Mutational analysis of an antibody Fv against MerD

The target was the helix-turn-helix transcription regulator MerD from Methylacidiphilum.

Target sequence: MKVQEKENNQALSILVAGEGKIRVYSLETLSRETGIDTEIIAIYLRMGLIRPCEYSHNDLLFNDDTVFLLKQFERLRLEYKMGFQAIRRFYRILKAL

Starting Fv: VH: QVQLQESGPGLVKPSETLSLTCTVSGFSGSPSFWHWVRQAPGKGLEWLGVILSFGLSAYNTPFTSRLTISVDTSKNQFSLKLSSVTAADTAVYYCARGELFYFAHWGQGTLVTVSS VL: EIVLTQSPDFQSVTPKEKVTITCRASQSVSNYLHWYQQKPDQSPKLLIKHASTLESGIPSRFSGSGSGTDFTLTINSLEAEDAATYYCQQSNGHPITFGQGTKLEIK

Predicted complex (target, then binder):
Amino acid sequence: MKVQEKENNQALSILVAGEGKIRVYSLETLSRETGIDTEIIAIYLRMGLIRPCEYSHNDLLFNDDTVFLLKQFERLRLEYKMGFQAIRRFYRILKAL
Amino acid sequence: QVQLQESGPGLVKPSETLSLTCTVSGFSGSPSFWHWVRQAPGKGLEWLGVILSFGLSAYNTPFTSRLTISVDTSKNQFSLKLSSVTAADTAVYYCARGELFYFAHWGQGTLVTVSS
Amino acid sequence: EIVLTQSPDFQSVTPKEKVTITCRASQSVSNYLHWYQQKPDQSPKLLIKHASTLESGIPSRFSGSGSGTDFTLTINSLEAEDAATYYCQQSNGHPITFGQGTKLEIK
């Protein structure tokens, strides 16, 4: 059972039975929360490095785990100067966490 | 020239926590991948985990519940804590710098013995 | 987990001869296979990265070949200082794993 609410910082919260309140982001609000251009986020999405959360259905929604991942990937891209394919290889090794 | 040096107690009692520090010197401060690898006496090499300069880490599967790797960039150090040790954790412990996941720079290694 | 199996476990070799050590991966590691030398009481030393790229400062008598699952380290003309244990290591899958090692001795 879901109830959508809007927040001033453009992130949304939904209520999920048995899990409580979960913050969700559209592509645009994800970009604002992370400071990452939507074009770059779209590359991460197309490469399978992020995926819409379970509750997105047709809305293309993401959760706080995606915010965390994007921040890590951007530090790899910008600070470690890794290309997207190298980040994908690196994440494949890491996600066994 | 990058240099790594392990430090910490050489003897740890069973069920206690093994704690080691790697001090890094002689490099430009470029972001790096910091690894721990161990080698039981007379045995092969076993990768334990990695940490990045900004704190992102990953651990070898059998260690995910017992191992913590941390970094202190202000001291050019990264560290390892392995809890609930047994005799099976007796090994030479190496720190290493990865160009990602292969290792051109290694510390000299430090033997840690788990014994009553 | 990707298991790396080296052959042989041990080899006694005459100086100046060609030495071949193999590493077989339980599943493809592409070219993400690296070779190390370890002498007694020393840390490992990187020889070959990405299957065939010689690390800076390593003598040209060392070479690596292969891709996928089958890899070879070759010492073209063995020197006395090459007596050591050799390890392969893969970086294609989690966790990072090493082969069991191949010990070379000089006759």

All structures and binding outcomes described here were predicted by computation, and none rests on an experimental measurement. Residues are numbered sequentially along each chain, with H: and L: marking the antibody's heavy and light chains and target residues left unprefixed.

Step 1. The starting design received H:F54->D and L:H94->M. In CDR-H2, H:F54 had rested against R75, L76 and Y80, while L:H94 in CDR-L3 had hydrogen-bonded to the I93 backbone and contacted I93 and A96. The variant scored far below the start, which remained the working design. No reliable binding pose emerged, so new contacts could not be assigned. Placing a charge against a largely nonpolar patch and removing a hydrogen-bonding ring may both have contributed.

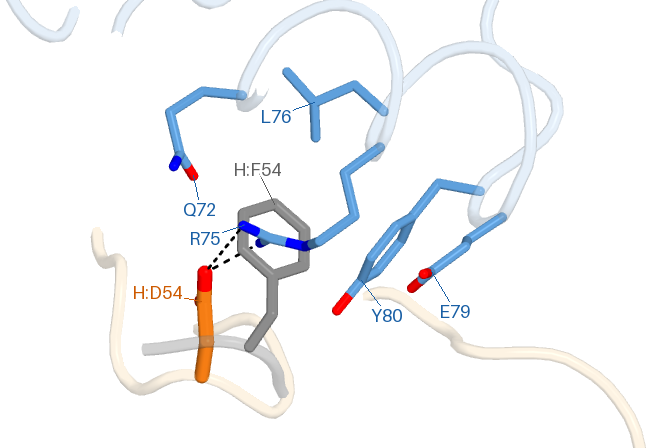
H:F54->D is shown with target residues Q72, R75, L76, E79 and Y80 in blue, the old side chain in gray and the new one in orange. In every panel, a dashed line is a polar contact in that particular model; some don't hold up in repeat predictions, and the text doesn't count them.

Step 2. H:S57->D in CDR-H2 was paired with L:S91->D in CDR-L3. H:S57 had only grazed L97, and L:S91 had made a backbone hydrogen bond to R89. This pair scored above the start and became the working design. L:D91 kept the hydrogen bond and added a salt bridge to R89, whereas H:D57 found no stable partner. Elsewhere H:L56 gained F90, H:P31 lost E79 and H:A58 lost L97. Pairing a carboxylate with the positively charged arginine was the likeliest benefit, although neither mutation was tested alone.

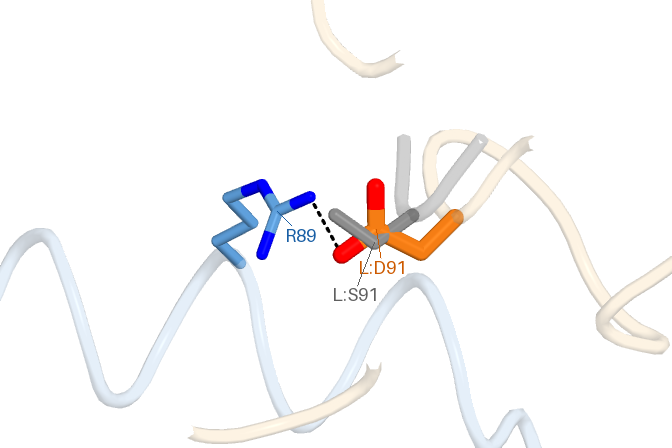
L:S91->D is shown with target residue R89.

Step 3. The light chain received L:Y32->L and L:N92->S. The CDR-L1 tyrosine had lain against R89, and the asparagine had formed a backbone hydrogen bond to R92. The result scored below the working design and was dropped. Both replacements preserved those contacts, but L:D91 lost its backbone hydrogen bond to R89. One or both of the original side chains may have helped align the arginine with CDR-L3.

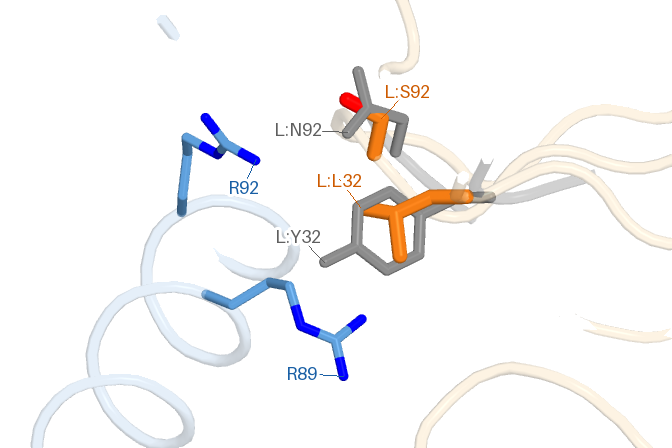
L:N92->S and L:Y32->L are shown with target residues R89 and R92.

Step 4. L:G93->E added an acidic side chain where glycine had made only glancing contact with R92 and I93. It scored below the working design. The glutamate merely brushed I93 and formed no salt bridge with R92, while H:A58 regained L97. These contacts did not explain the decline, though the loop may have depended on the backbone freedom of glycine.

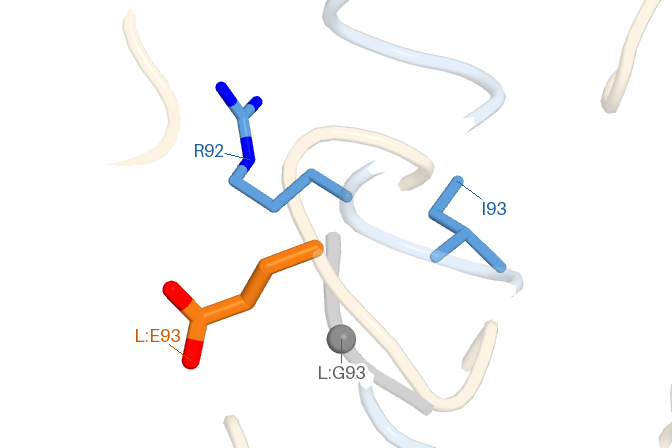
L:G93->E is shown with target residues R92 and I93.

Step 5. In CDR-H3, H:F101->Y added a hydroxyl to a ring that had packed against F90, I93 and L94. The tyrosine variant scored below the working design. It retained F90 and I93 but lost L94, and H:F33 picked up M82. A longer side chain with a polar tip was probably a poor match for this hydrophobic face of the target helix.

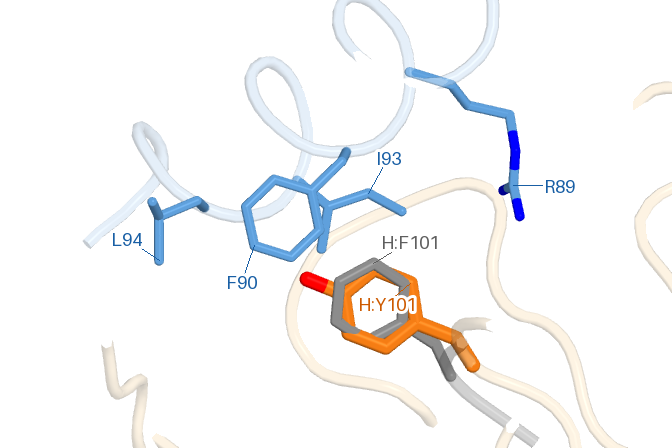
H:F101->Y is shown with target residues R89, F90, I93 and L94.

Step 6. L:Y32->Q was combined with the reversion L:D91->S. Both old residues had engaged R89, the tyrosine by packing and the aspartate by a salt bridge and a backbone hydrogen bond. Together the mutations scored below the working design. The glutamine still lay against R89, but the serine left it and only skimmed I93. Loss of the charge pair was a plausible cause, consistent with step 2, although removal of the aromatic ring could also have mattered.

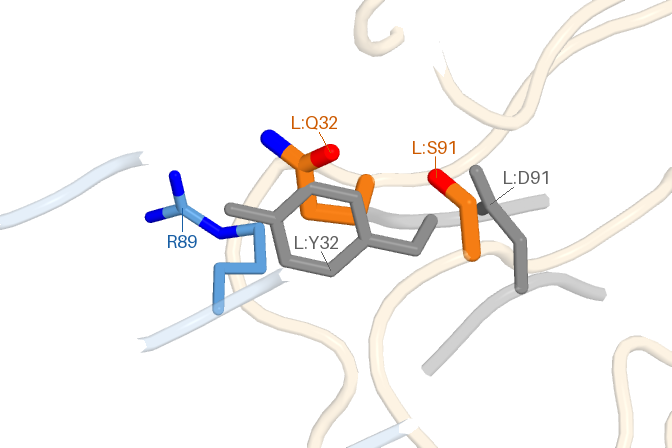
L:D91->S and L:Y32->Q are shown with target residue R89.

Step 7. L:H94->L replaced a histidine that, in the working design, hydrogen-bonded to the I93 backbone and contacted I93 and K95. Leucine scored below histidine. It packed against I93 and L97, and H:P31 regained E79, but the hydrogen bond was gone. An aliphatic side chain cannot satisfy a polar backbone group, and the new packing apparently did not compensate.

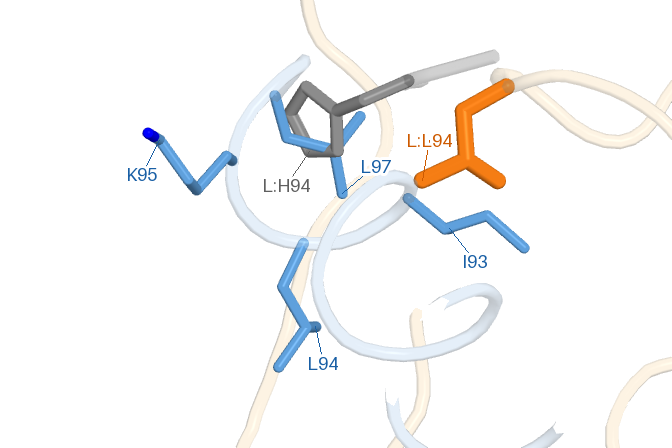
L:H94->L is shown with target residues I93, L94, K95 and L97.

Step 8. In CDR-H1, H:P31->L exchanged a proline that had rested on Y80. The mutant scored below the working design. Leucine reached both E79 and Y80, yet on the other chain L:H94 lost its hydrogen bond to the I93 backbone. Proline restricts a loop's conformation, so its replacement may have shifted how the whole Fv sat on the target.

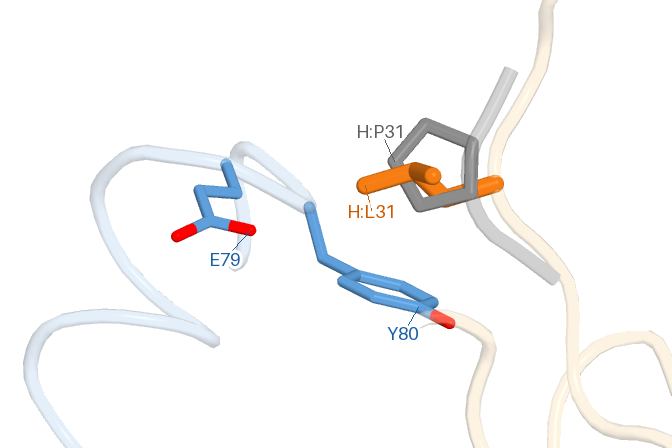
H:P31->L is shown with target residues E79 and Y80.

Step 9. H:S53->M altered a CDR-H2 serine that had hydrogen-bonded to Y80 through both backbone and side chain. With methionine, the Fv scored below the working design. Only the backbone bond survived, which suggested that the small serine hydroxyl was a useful partner for the tyrosine and that a long thioether could not stand in for it.

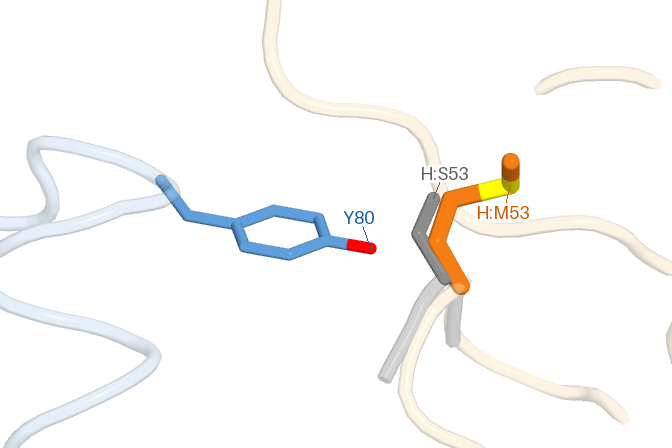
H:S53->M is shown with target residue Y80.

Step 10. H:P31->Y and L:H94->M were introduced together. The proline had contacted Y80, while the histidine had touched I93 and K95 and bonded to the I93 backbone. This combination scored far below the working design. The tyrosine packed against E79 and Y80, the methionine met I93 and L97 without a hydrogen bond, and H:A58 lost L94. The new contacts resembled those of steps 7 and 8, so two similar penalties may have accumulated.

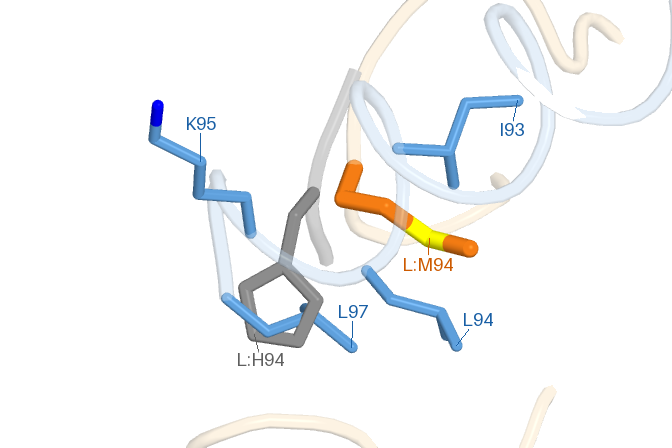
L:H94->M is shown with target residues I93, L94, K95 and L97.

Step 11. L:D91->Q and L:N92->D moved the negative charge one position along CDR-L3. L:D91 had held R89 by a salt bridge and a backbone hydrogen bond, and L:N92 had made a backbone hydrogen bond to R92. The rearranged loop scored below the working design. L:D92 kept its bond and added a salt bridge to R92, but L:Q91 released R89 and only grazed I93. The two arginines therefore seemed unequal as partners, with R89 the more valuable.

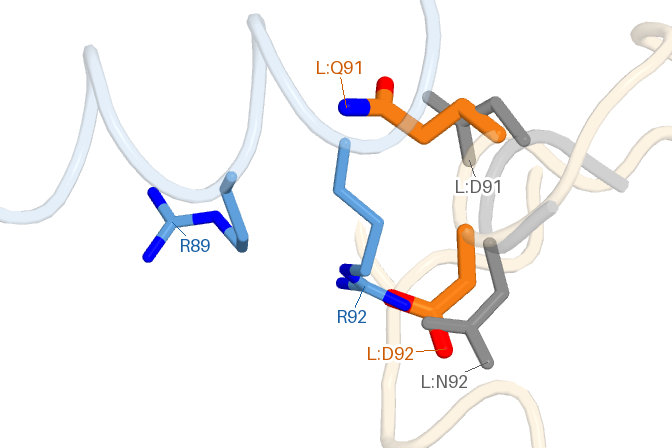
L:N92->D and L:D91->Q are shown with target residues R89 and R92.

Step 12. H:F101->L put an aliphatic side chain in place of the ring that had contacted F90, I93 and L94. It scored above the working design and was carried forward. Leucine kept I93 and L94 and gave up F90, while the framework residue H:W47 gained contact with L94. Taken with step 5, this suggested that a compact nonpolar residue fitted here better than an aromatic one, perhaps by letting the helix settle closer.

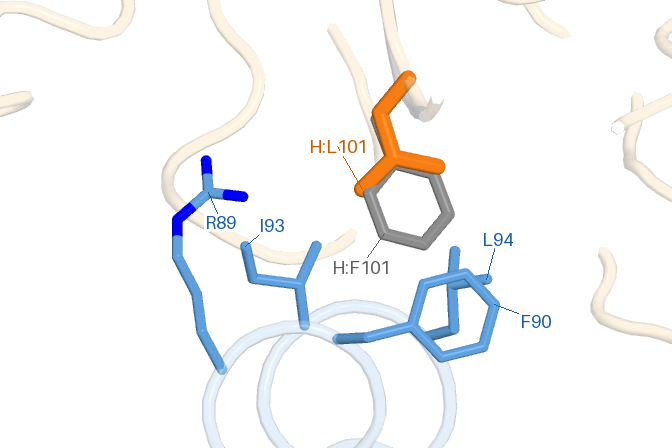
H:F101->L is shown with target residues R89, F90, I93 and L94.

Step 13. In CDR-H2, H:A58->G removed a methyl group that had packed against L94. The glycine variant scored above the working design and replaced it. Glycine itself scarcely reached L94, but H:L56 now packed there, H:D57 formed a salt bridge with K95 and H:L101 gained F90. In exchange, H:W47 and H:L101 lost L94, and L:N92 lost its backbone hydrogen bond to R92. The benefit was probably indirect, with extra room or flexibility allowing the aspartate from step 2 to reach the lysine.

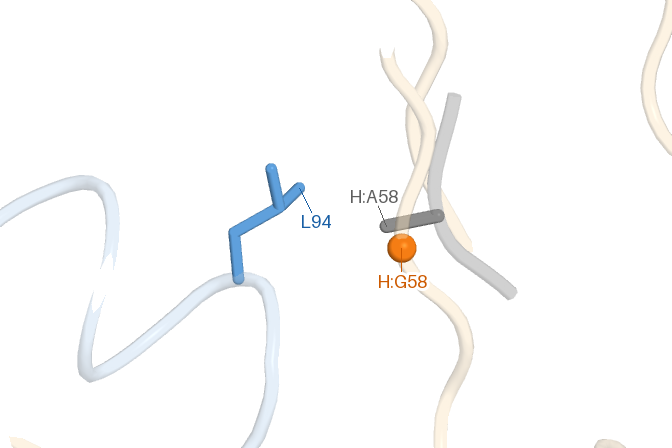
H:A58->G is shown with target residue L94.

Step 14. H:F54->E substituted an acid for the ring that lay across Q72, R75, L76 and Y80. The variant scored far below the working design. In the altered pose, glutamate left that patch and made only marginal contact with F68. H:L56 gained Q72, but H:P31 lost E79, H:L52 lost F90 and H:S32 lost its backbone hydrogen bond to Y80. In keeping with step 1, the phenylalanine appeared to anchor the surrounding loops in a way that an acid could not, despite the nearby R75.

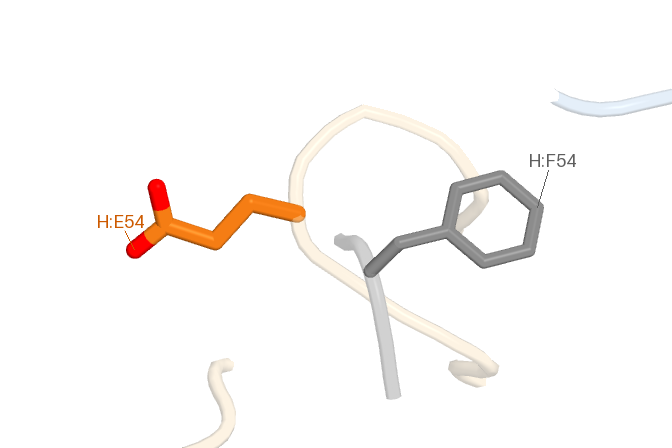
H:F54->E is shown with the old binder laid onto the new pose and no target residue close enough to be drawn.

Step 15. H:L100->I in CDR-H3 was combined with L:Y32->E. The leucine had contacted M82 and F90, and the tyrosine had lain against R89. The pair scored about level with the working design, which was retained. Isoleucine kept F90 but lost M82, while glutamate stayed against R89 and added a salt bridge. An electrostatic gain may have offset a packing loss, or both mutations may have mattered little.

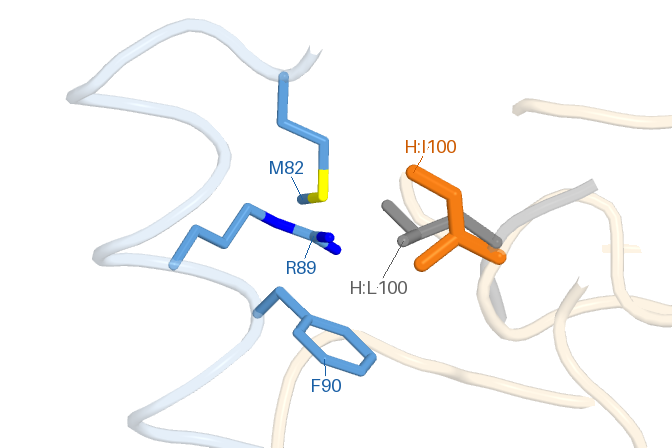
H:L100->I is shown with target residues M82, R89 and F90.

The best design overall was that of step 13, carrying H:S57->D, H:A58->G, H:F101->L and L:S91->D. It scored far above the start, and its interface was predicted with confidence.

Final Fv: VH: QVQLQESGPGLVKPSETLSLTCTVSGFSGSPSFWHWVRQAPGKGLEWLGVILSFGLDGYNTPFTSRLTISVDTSKNQFSLKLSSVTAADTAVYYCARGELLYFAHWGQGTLVTVSS VL: EIVLTQSPDFQSVTPKEKVTITCRASQSVSNYLHWYQQKPDQSPKLLIKHASTLESGIPSRFSGSGSGTDFTLTINSLEAEDAATYYCQQDNGHPITFGQGTKLEIK

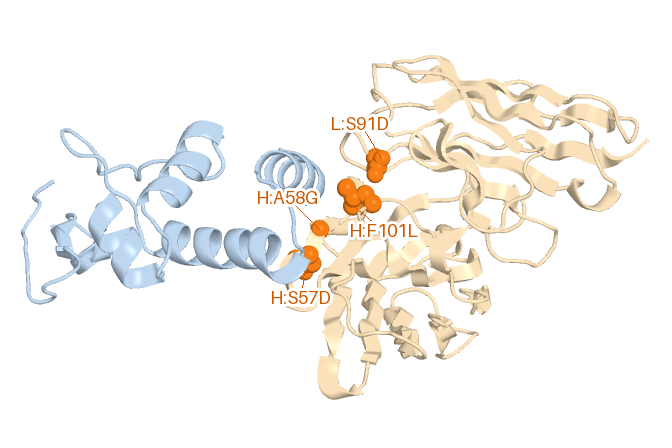
The whole final complex is shown with the target in pale blue, the binder in pale orange and the side chains that differ from the start as orange spheres.

Against this target, the predictions favored a hydrophobic core supported by precisely placed polar groups. The aromatic H:F54 covered the patch around L76 and Y80, while H:F33 and the leucines H:L52, H:L56, H:L100 and H:L101 extended the packing over M82, F90, I93 and L94. Around that core they favored proline at H:31, a small hydroxyl at H:53 for Y80, histidine at L:94 for the I93 backbone and glycine at L:93. The preferred charge pairs were aspartate at L:91 with R89 and, alongside glycine at H:58, aspartate at H:57 with K95. They disfavored acids at H:54, tyrosine at H:101, nonpolar replacements at H:53 or L:94, and moving the CDR-L3 charge away from R89.